# Reshaping a helical minibinder against acyl-coenzyme A thioesterase 13

The binder covers a largely hydrophobic surface of acyl-coenzyme A thioesterase 13 from Anthoathecata, formed by the target's N-terminal helix, a second helix and the adjoining loops. Every structure and binding outcome here comes from computation, not measurement.

Target sequence: MSQLLPIMKQFLKKFTSVNNFDRLAAPVELIAVNLDGKLKFQWTVDETQVNSYGTLHGGYTSFLADYTTSIALAAINNKNAGVSVDLSVTYLNPAKVGEIVFIETECKKLGKRLAFLEFQLKNSDGKLLATAKHTKFIGNETNLKD

Starting binder, 75 residues in two helices: SESEAERAARRSRERWQLLPKLAATAREIEKLEERLEENAKKGDEGFEEENEELREEIEFLYRRLERILDELDQQ

In silico complex, binder last:
Amino acid sequence: MSQLLPIMKQFLKKFTSVNNFDRLAAPVELIAVNLDGKLKFQWTVDETQVNSYGTLHGGYTSFLADYTTSIALAAINNKNAGVSVDLSVTYLNPAKVGEIVFIETECKKLGKRLAFLEFQLKNSDGKLLATAKHTKFIGNETNLKD
Amino acid sequence: SESEAERAARRSRERWQLLPKLAATAREIEKLEERLEENAKKGDEGFEEENEELREEIEFLYRRLERILDELDQQ
Repeated sequence: MSQLLPIMKQFLKKFTSVNNFDRLAAPVELIAVNLDGKLKFQWTVDETQVNSYGTLHGGYTSFLADYTTSIALAAINNKNAGVSVDLSVTYLNPAKVGEIVFIETECKKLGKRLAFLEFQLKNSDGKLLATAKHTKFIGNETNLKD
Repeated sequence: SESEAERAARRSRERWQLLPKLAATAREIEKLEERLEENAKKGDEGFEEENEELREEIEFLYRRLERILDELDQQ
């Protein structure tokens, strides 16, 4: 564990240096890793991430719920990245440009064909800003091939 | 033949598959580091050869992590 966090931070920095949808996660920094799927991330909300009211855009929160729980799943299983079955996000409180916010992920159940993941977004005071539940299919992909 | 969109999707899947490989390597390193810590708690006397072998294997595994990181740079 002593060197894992720096290496995973470097991995994710390179991983998001791409010209595809995953690039949107580049501002989000891994700050704690547990190989049982409990990860912590942080970032400072910037002007590209807000809605017309100047608060953190719910669509960006939903993307990060999908992304960070997928990273957590990949860290605890030796299988494919899986396919989303359901993503449910509850938006509880706003965050503004300049605020430091924190993500916490948890794998609630890792089954043979399904994984059940949870996401929480909090501010620096520990106030809950959003929660999410993400169900991913991790079974055999043969039915999805051409 | 594979379209440009299909190639991009395949590359994305390949990049996502590197993280489980990284995590598996990291779990093995953690296991070996825990062994070193256990030996240290018993005192290092009598574990010198085992500890050197453990450190060599850990170094090899860190090189594997570096190769995974380099693979990301190829894309």

Each step makes several substitutions in the binder and compares the result with the reference, the best design so far.

## Step 1: proline 20 to leucine, glutamate 33 to threonine, leucine 72 to tryptophan

On the first helix, Pro20 rests against target Ala74 and Asn78, while Glu33 grazes the target's N-terminus. On the second, Leu72 meets target Phe11, Lys14 and Phe15. The variant is predicted to bind worse. Leu20 trades Asn78 for Asn80, and Thr33 makes no lasting contact. Trp72 keeps only Lys14, perhaps being too bulky to settle against the phenylalanines.

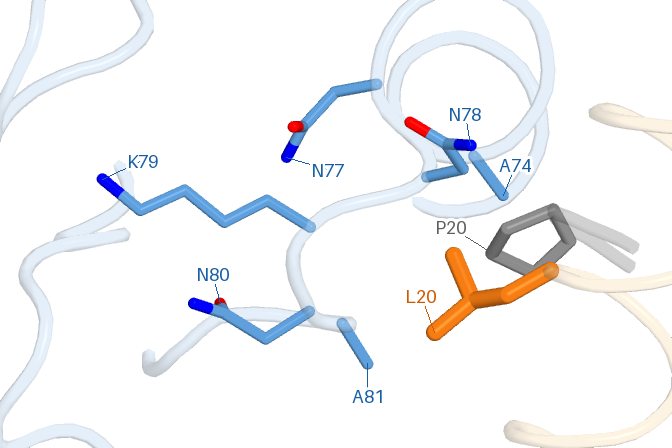
Proline 20 to leucine near target Ala74, Asn78 and Asn80, with the old side chain gray, the new orange and target residues blue. Here and below, any dashes link polar atoms that lie close in one sampled model; the description keeps to bonds found in a majority of the models.

## Step 2: arginine 15 to lysine, leucine 22 to isoleucine, isoleucine 68 to lysine

Arg15 lies against target Phe15 and Val18, hydrogen bonding to the Phe15 backbone. Leu22 covers target Met8 and Phe11, which Ile68 brushes. Predicted binding is worse. Ile22 preserves its contacts, but Lys15 leaves Val18 for the backbone of target Lys14 and Ser17. Lys68 loses touch, and its charge may suit this nonpolar edge poorly.

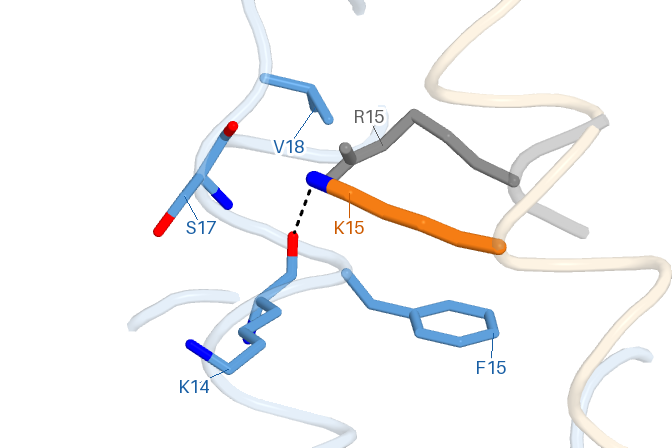
Arginine 15 to lysine beside target Lys14, Phe15, Ser17 and Val18.

## Step 3: glutamine 17 to histidine, leucine 18 to proline

Gln17 just reaches target Asn80, and Leu18 leans on target Phe11. This design is predicted to bind far worse, with no reliable placement on the target. Proline lacks a backbone amide hydrogen and may disrupt the first helix here.

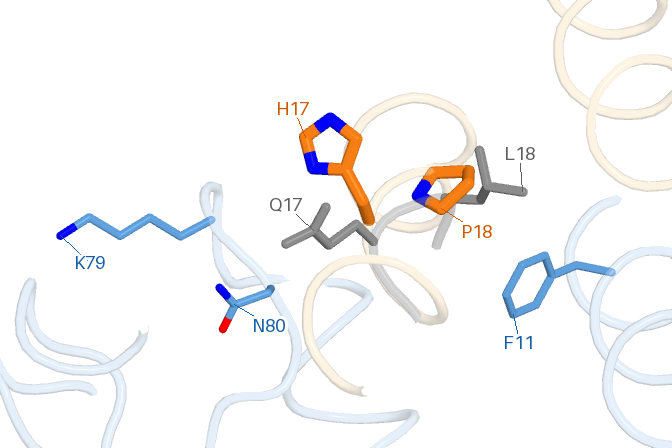
Glutamine 17 to histidine and leucine 18 to proline, with target Phe11, Lys79 and Asn80.

## Step 4: leucine 18 to tyrosine, alanine 26 to aspartate, leucine 65 to glutamine

Leu18, Ala26 and Leu65 contact target Phe11, Leu4 and Ile7, respectively. Far worse binding is predicted. Tyr18 scarcely reaches Phe11, Gln65 stays on Ile7, and Asp26 hydrogen bonds to target Ser2 and nearby backbone. Those bonds probably cannot repay the cost of burying polar groups against hydrophobic side chains.

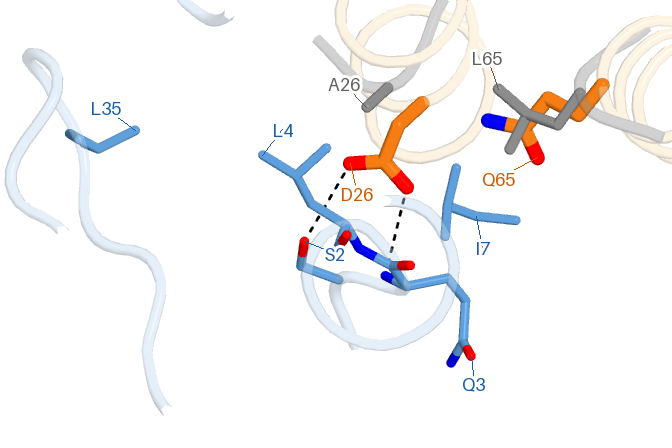
Alanine 26 to aspartate and leucine 65 to glutamine near target Ser2, Leu4 and Ile7.

## Step 5: arginine 15 to lysine, leucine 18 to asparagine, proline 20 to glutamate

The original residues span the target from Val18 through Phe15 and Phe11 to Ala74 and Asn78. The combination is predicted to bind far worse. Lys15 retains only Phe15, while Glu20 hydrogen bonds to the target Ala81 backbone. Asn18 still meets Phe11, but a polar amide is likely a poor partner for that ring.

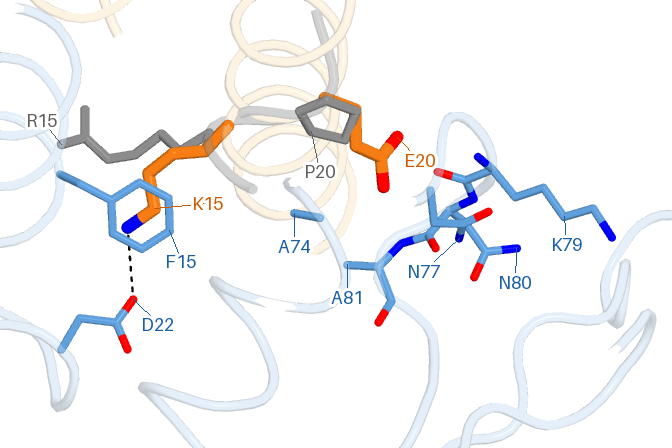
Arginine 15 to lysine and proline 20 to glutamate, with target Phe15, Ala74 and Ala81.

## Step 6: leucine 18 to valine, aspartate 73 to methionine

Leu18 touches target Phe11, and Asp73, ending the second helix, forms a salt bridge with target Lys14. The prediction is for far worse binding. Both replacements keep their neighbours, but the bridge disappears and binder Leu72 leaves target Phe15. Valine's shorter reach and lower helix propensity may contribute.

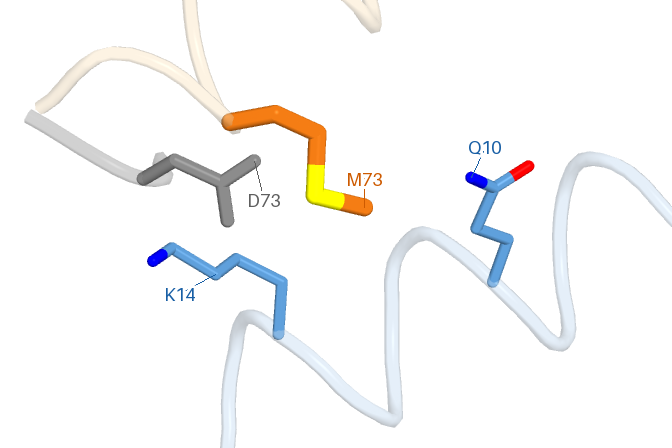
Aspartate 73 to methionine beside target Gln10 and Lys14.

## Step 7: tryptophan 16 to tyrosine, leucine 19 to histidine, glutamate 30 to glutamine

Trp16 lies among target Phe15, Tyr67, Ser70, Ile71 and Ala81 and hydrogen bonds to target Asp22. Leu19 meets target Phe11, Ile71 and Ala74, and Glu30 touches target Met1. The variant is predicted to bind far worse, and its position is uncertain. Making two central residues more polar plausibly undermines the hydrophobic core of the interface.

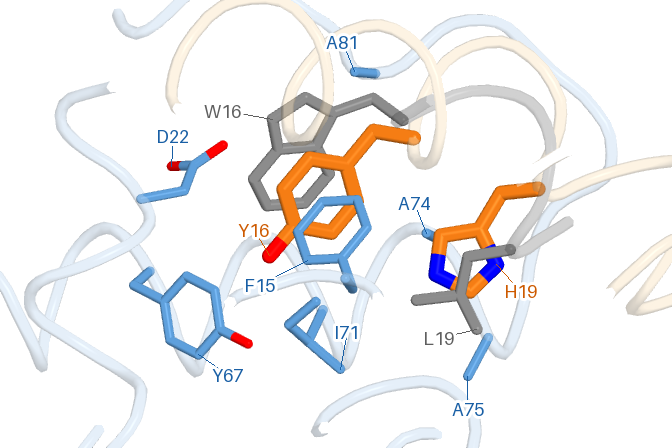
Tryptophan 16 to tyrosine and leucine 19 to histidine, overlaid on the earlier pose near target Phe15, Ile71 and Ala74.

## Step 8: glutamine 17 to asparagine, glutamate 33 to methionine

Both residues are peripheral, skimming target Asn80 and the target's N-terminus, respectively. Predicted binding is essentially unchanged. Asn17 hydrogen bonds to the target Ala81 backbone, and Met33 touches target Gln3, which binder Tyr62 releases. Such rim contacts seem to add little.

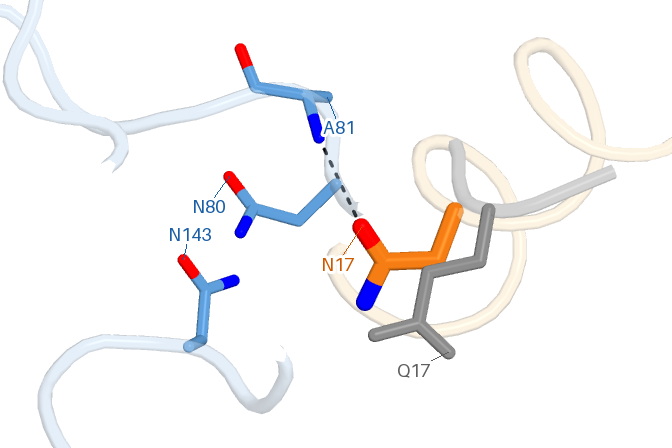
Glutamine 17 to asparagine near target Asn80 and Ala81.

## Step 9: tryptophan 16 to threonine, leucine 72 to valine

Trp16 and Leu72 both contact target Phe15, with Trp16 extending to target Ile71 and Ala81. The pair is predicted to bind worse. Val72 keeps the leucine's partners, but Thr16 hardly reaches Phe15 or Ala81. Losing the broad indole ring is the likelier cause.

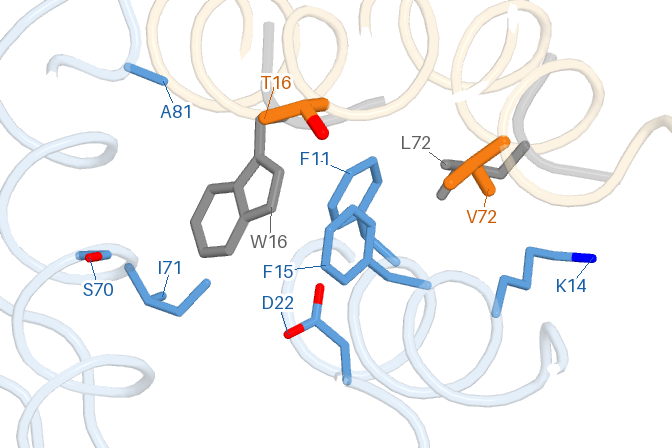
Tryptophan 16 to threonine and leucine 72 to valine around target Phe11, Phe15 and Ile71.

## Step 10: alanine 23 to glycine, glutamine 75 to valine

Ala23 faces target Ala75, while the binder's terminal Gln75 has no stable contact. This design is predicted to bind better and becomes the reference, carrying both substitutions. Gly23 only grazes Ala75, and Val75 stays clear. Removing a methyl group may let the helix settle closer, since binder Leu19, Ala26 and Arg27 gain target Phe15, Leu35 and Ile76, respectively.

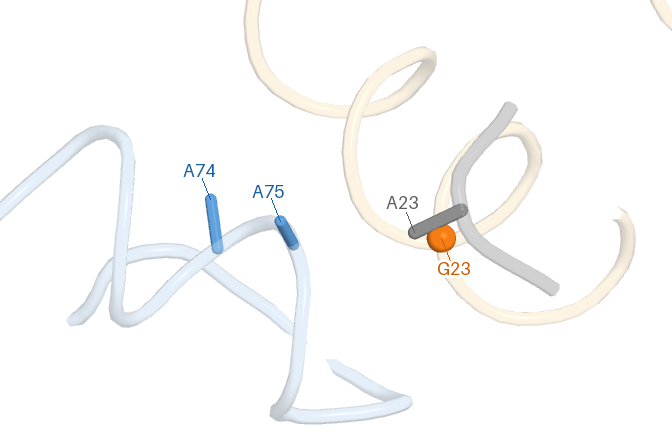
Alanine 23 to glycine opposite target Ala74 and Ala75.

## Step 11: glutamate 28 to lysine, glutamate 30 to glutamine

Glu28 has no regular partner on the target, and Glu30 now rests on target Leu35. The variant is predicted to bind about equally well. Lys28 remains free and Gln30 keeps Leu35, suggesting that charge matters little here.

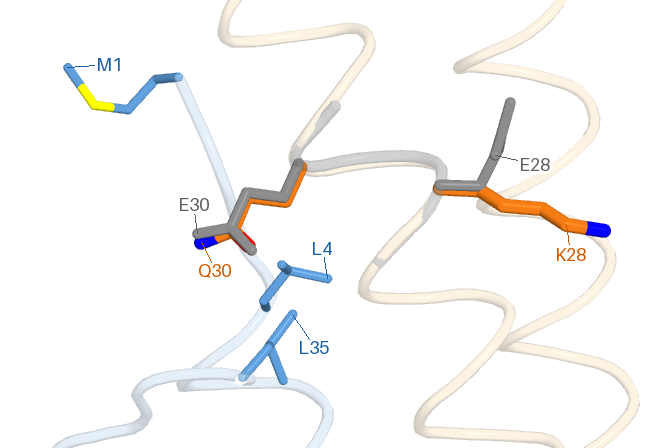
Glutamate 28 to lysine and glutamate 30 to glutamine, with target Met1, Leu4 and Leu35.

## Step 12: leucine 22 to phenylalanine, leucine 72 to valine

Leu22 covers target Met8 and Phe11, while Leu72 spans target Phe11, Lys14 and Phe15. Together the substitutions give worse predicted binding. Phe22 adds target Ile7, but Val72 loses Phe15. The shorter valine may cost more than the ring gains.

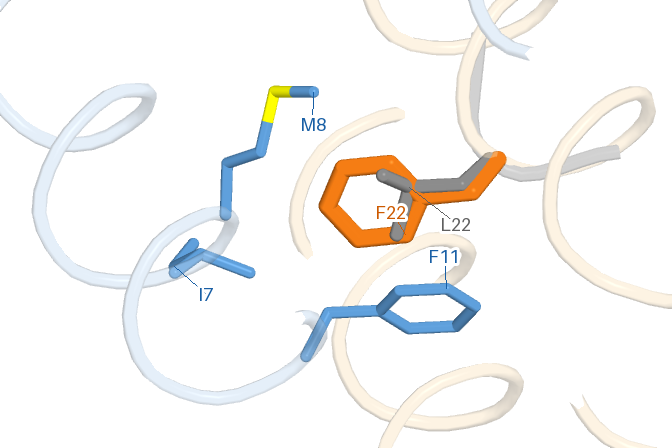
Leucine 22 to phenylalanine against target Ile7, Met8 and Phe11.

## Step 13: proline 20 to valine, alanine 26 to glycine, arginine 67 to alanine

Pro20 touches target Ala74, Asn78 and Asn80, Ala26 touches target Leu4 and Leu35, and Arg67 has no steady partner. Better binding is predicted, so all three substitutions enter the reference. Val20 preserves proline's contacts while restoring a backbone amide hydrogen, which may steady the helix. Gly26 touches only lightly, and Ala67 stays clear. Binder Arg27 gains a hydrogen bond to the target Ile76 backbone, although Trp16 loses its bond to target Asp22.

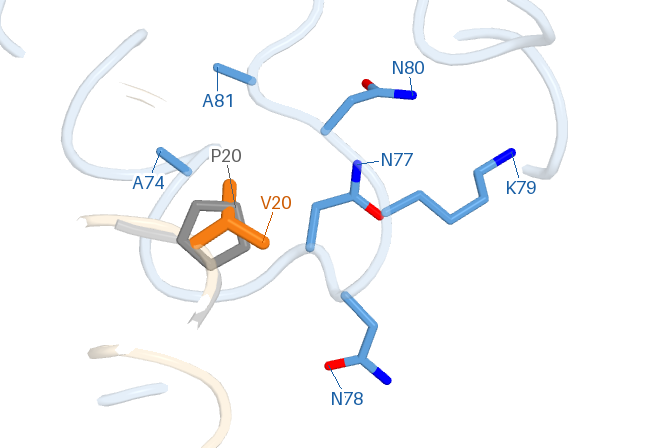
Proline 20 to valine beside target Ala74, Asn78 and Asn80.

## Step 14: glutamate 30 to lysine, tyrosine 62 to phenylalanine

Glu30 contacts target Leu35, and Tyr62, on the second helix, contacts target Gln3 and Ile7. The prediction barely moves. Lys30 adds target Met1, and Phe62 keeps the same neighbours, so the tyrosine hydroxyl appears dispensable in this design.

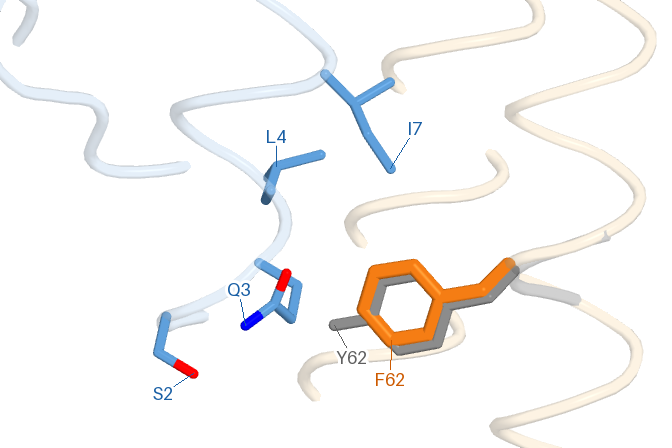
Tyrosine 62 to phenylalanine near target Gln3 and Ile7.

## Step 15: arginine 15 to lysine, leucine 22 to glutamate, aspartate 73 to glutamate

Arg15 meets target Phe15 and Val18, Leu22 covers target Met8 and Phe11, and Asp73 pairs with target Lys14. The variant is predicted to bind worse. Glu73 keeps the salt bridge, and Lys15 gains one with target Asp22. Glu22, however, loses Met8 and puts a charge against Phe11, probably outweighing that gain.

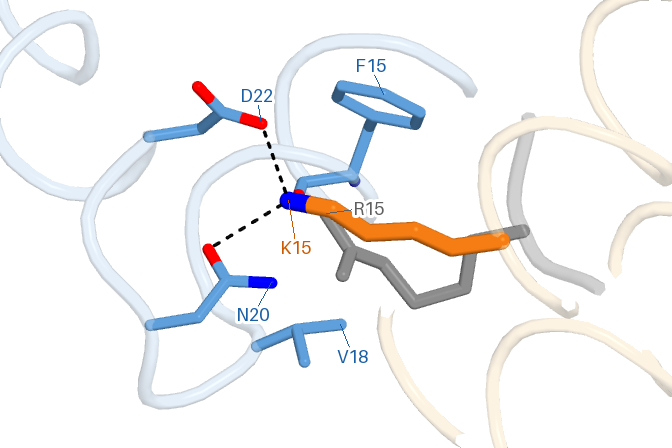
Arginine 15 to lysine near target Phe15, Val18, Asn20 and Asp22.

## Step 16: valine 20 to alanine, leucine 69 to tryptophan

Val20 sits against target Ala74, Asn78 and Asn80, and Leu69 against target Ile7, Gln10 and Phe11. Predicted binding is far worse. Ala20 barely reaches the target, while Trp69 exchanges Ile7 for target Lys14. One side chain may be too small and the other too large.

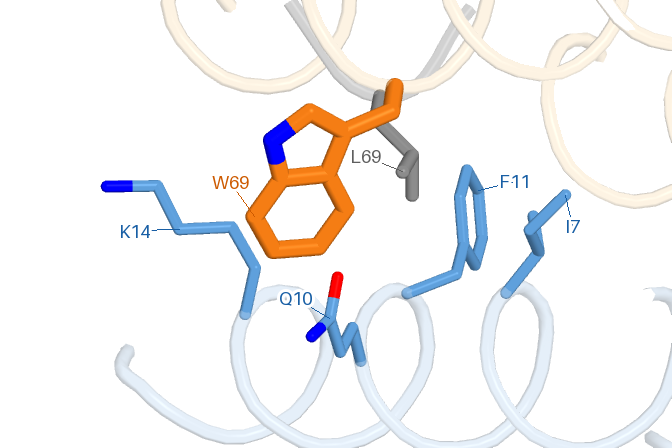
Leucine 69 to tryptophan beside target Ile7, Gln10, Phe11 and Lys14.

## Step 17: leucine 22 to phenylalanine, glutamate 30 to glutamine

Leu22 lies on target Met8 and Phe11, and Glu30 on target Leu35. The design is predicted to bind better, and both substitutions are carried forward. Phe22 extends to target Ile7, Gln30 hydrogen bonds to the Leu35 backbone, and binder Glu33 and Tyr62 bond to target Ser2. Fuller hydrophobic coverage is a plausible reason. Unlike in step 12, Leu72 is retained, although the reference has also changed.

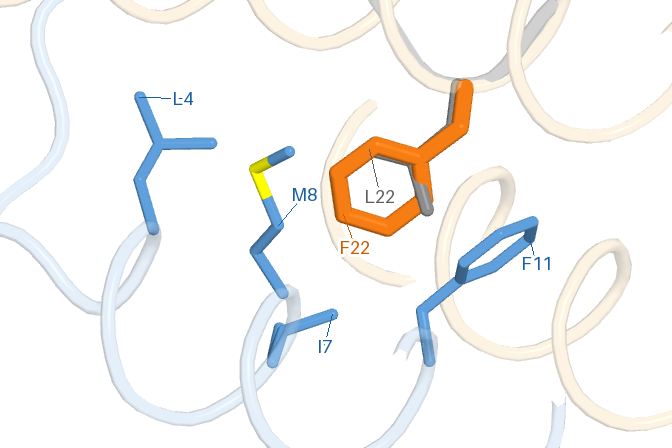
Leucine 22 to phenylalanine among target Leu4, Ile7, Met8 and Phe11.

## Step 18: tryptophan 16 to phenylalanine, leucine 19 to methionine

Trp16 contacts target Phe15, Ser70, Ile71, Ala74 and Ala81, while Leu19 contacts target Phe11, Ile71 and Ala74. The variant is predicted to bind far worse. Met19 adds Phe15, but Phe16 retains only Phe15 and Ala81, and binder Arg27 and Gln30 each lose a bond to target backbone. Hydrophobicity alone seems insufficient without the matching shape.

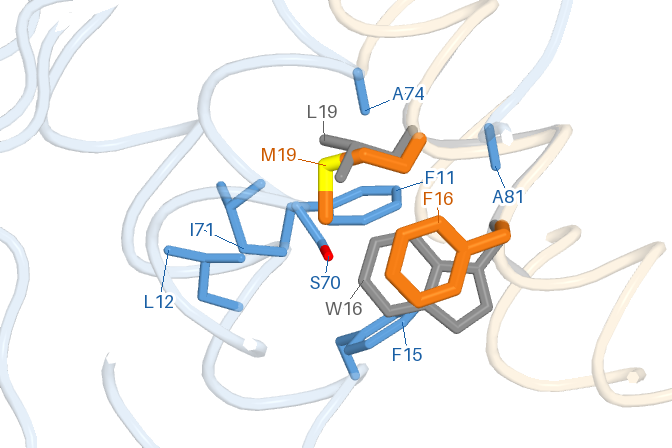
Tryptophan 16 to phenylalanine and leucine 19 to methionine, with target Phe11, Phe15, Ile71 and Ala81.

## Step 19: alanine 24 to lysine, aspartate 73 to glutamine

Ala24 skims target Ala75 and Asn78, and Asp73 bridges to target Lys14. Predicted binding stays about the same. Lys24 remains marginal, and Gln73 touches Lys14 without a salt bridge. The bridge therefore seems expendable, pointing toward Val18 as the binder's likelier problem in step 6.

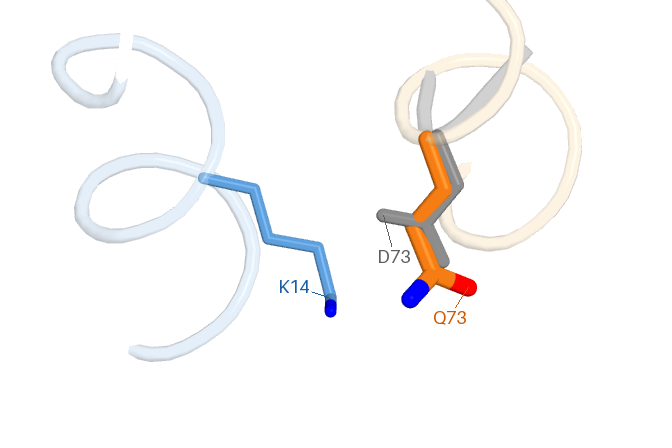
Aspartate 73 to glutamine beside target Lys14.

## What this target wants from a binder

The best design comes from step 17. It is predicted to bind far better than the starting binder, with a confidently modelled interface.

Final binder: SESEAERAARRSRERWQLLVKFGATGREIQKLEERLEENAKKGDEGFEEENEELREEIEFLYRRLEAILDELDQV

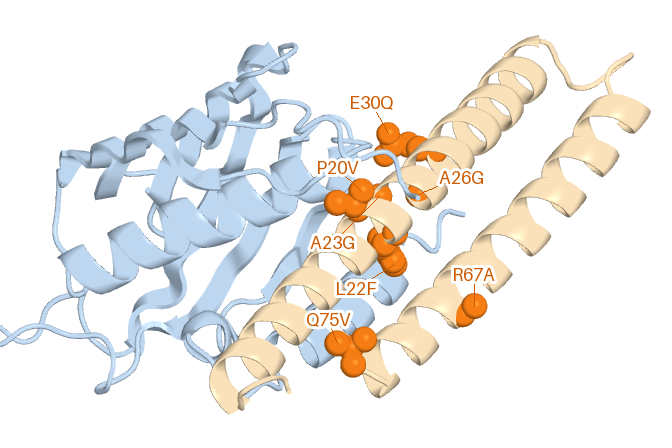
The final complex, with the target pale blue, the binder pale orange and side chains that differ from the start as orange spheres.

The predictions favor a closely fitted hydrophobic core. Binder Trp16 and Leu19 cover the target's Phe15, Ile71 and Ala74 region, while Leu18, Phe22, Leu65, Leu69 and Leu72 line the target helix bearing Ile7, Met8, Phe11 and Phe15. Valine suits binder position 20, and glycines at 23 and 26 may allow a close approach. Arg15 and Arg27 flank the core, and Gln30 reaches target Leu35. Because substitutions always come in groups, individual contributions remain inferences.

The predictions disfavor shrinking Trp16, replacing Leu18, placing polar or charged groups at 19, 22, 26 or 65, and putting tryptophan at 69 or 72. Rim positions 24, 28, 30 and 33 tolerate variety, and added polar bonds do not appear to compensate for poorer hydrophobic packing.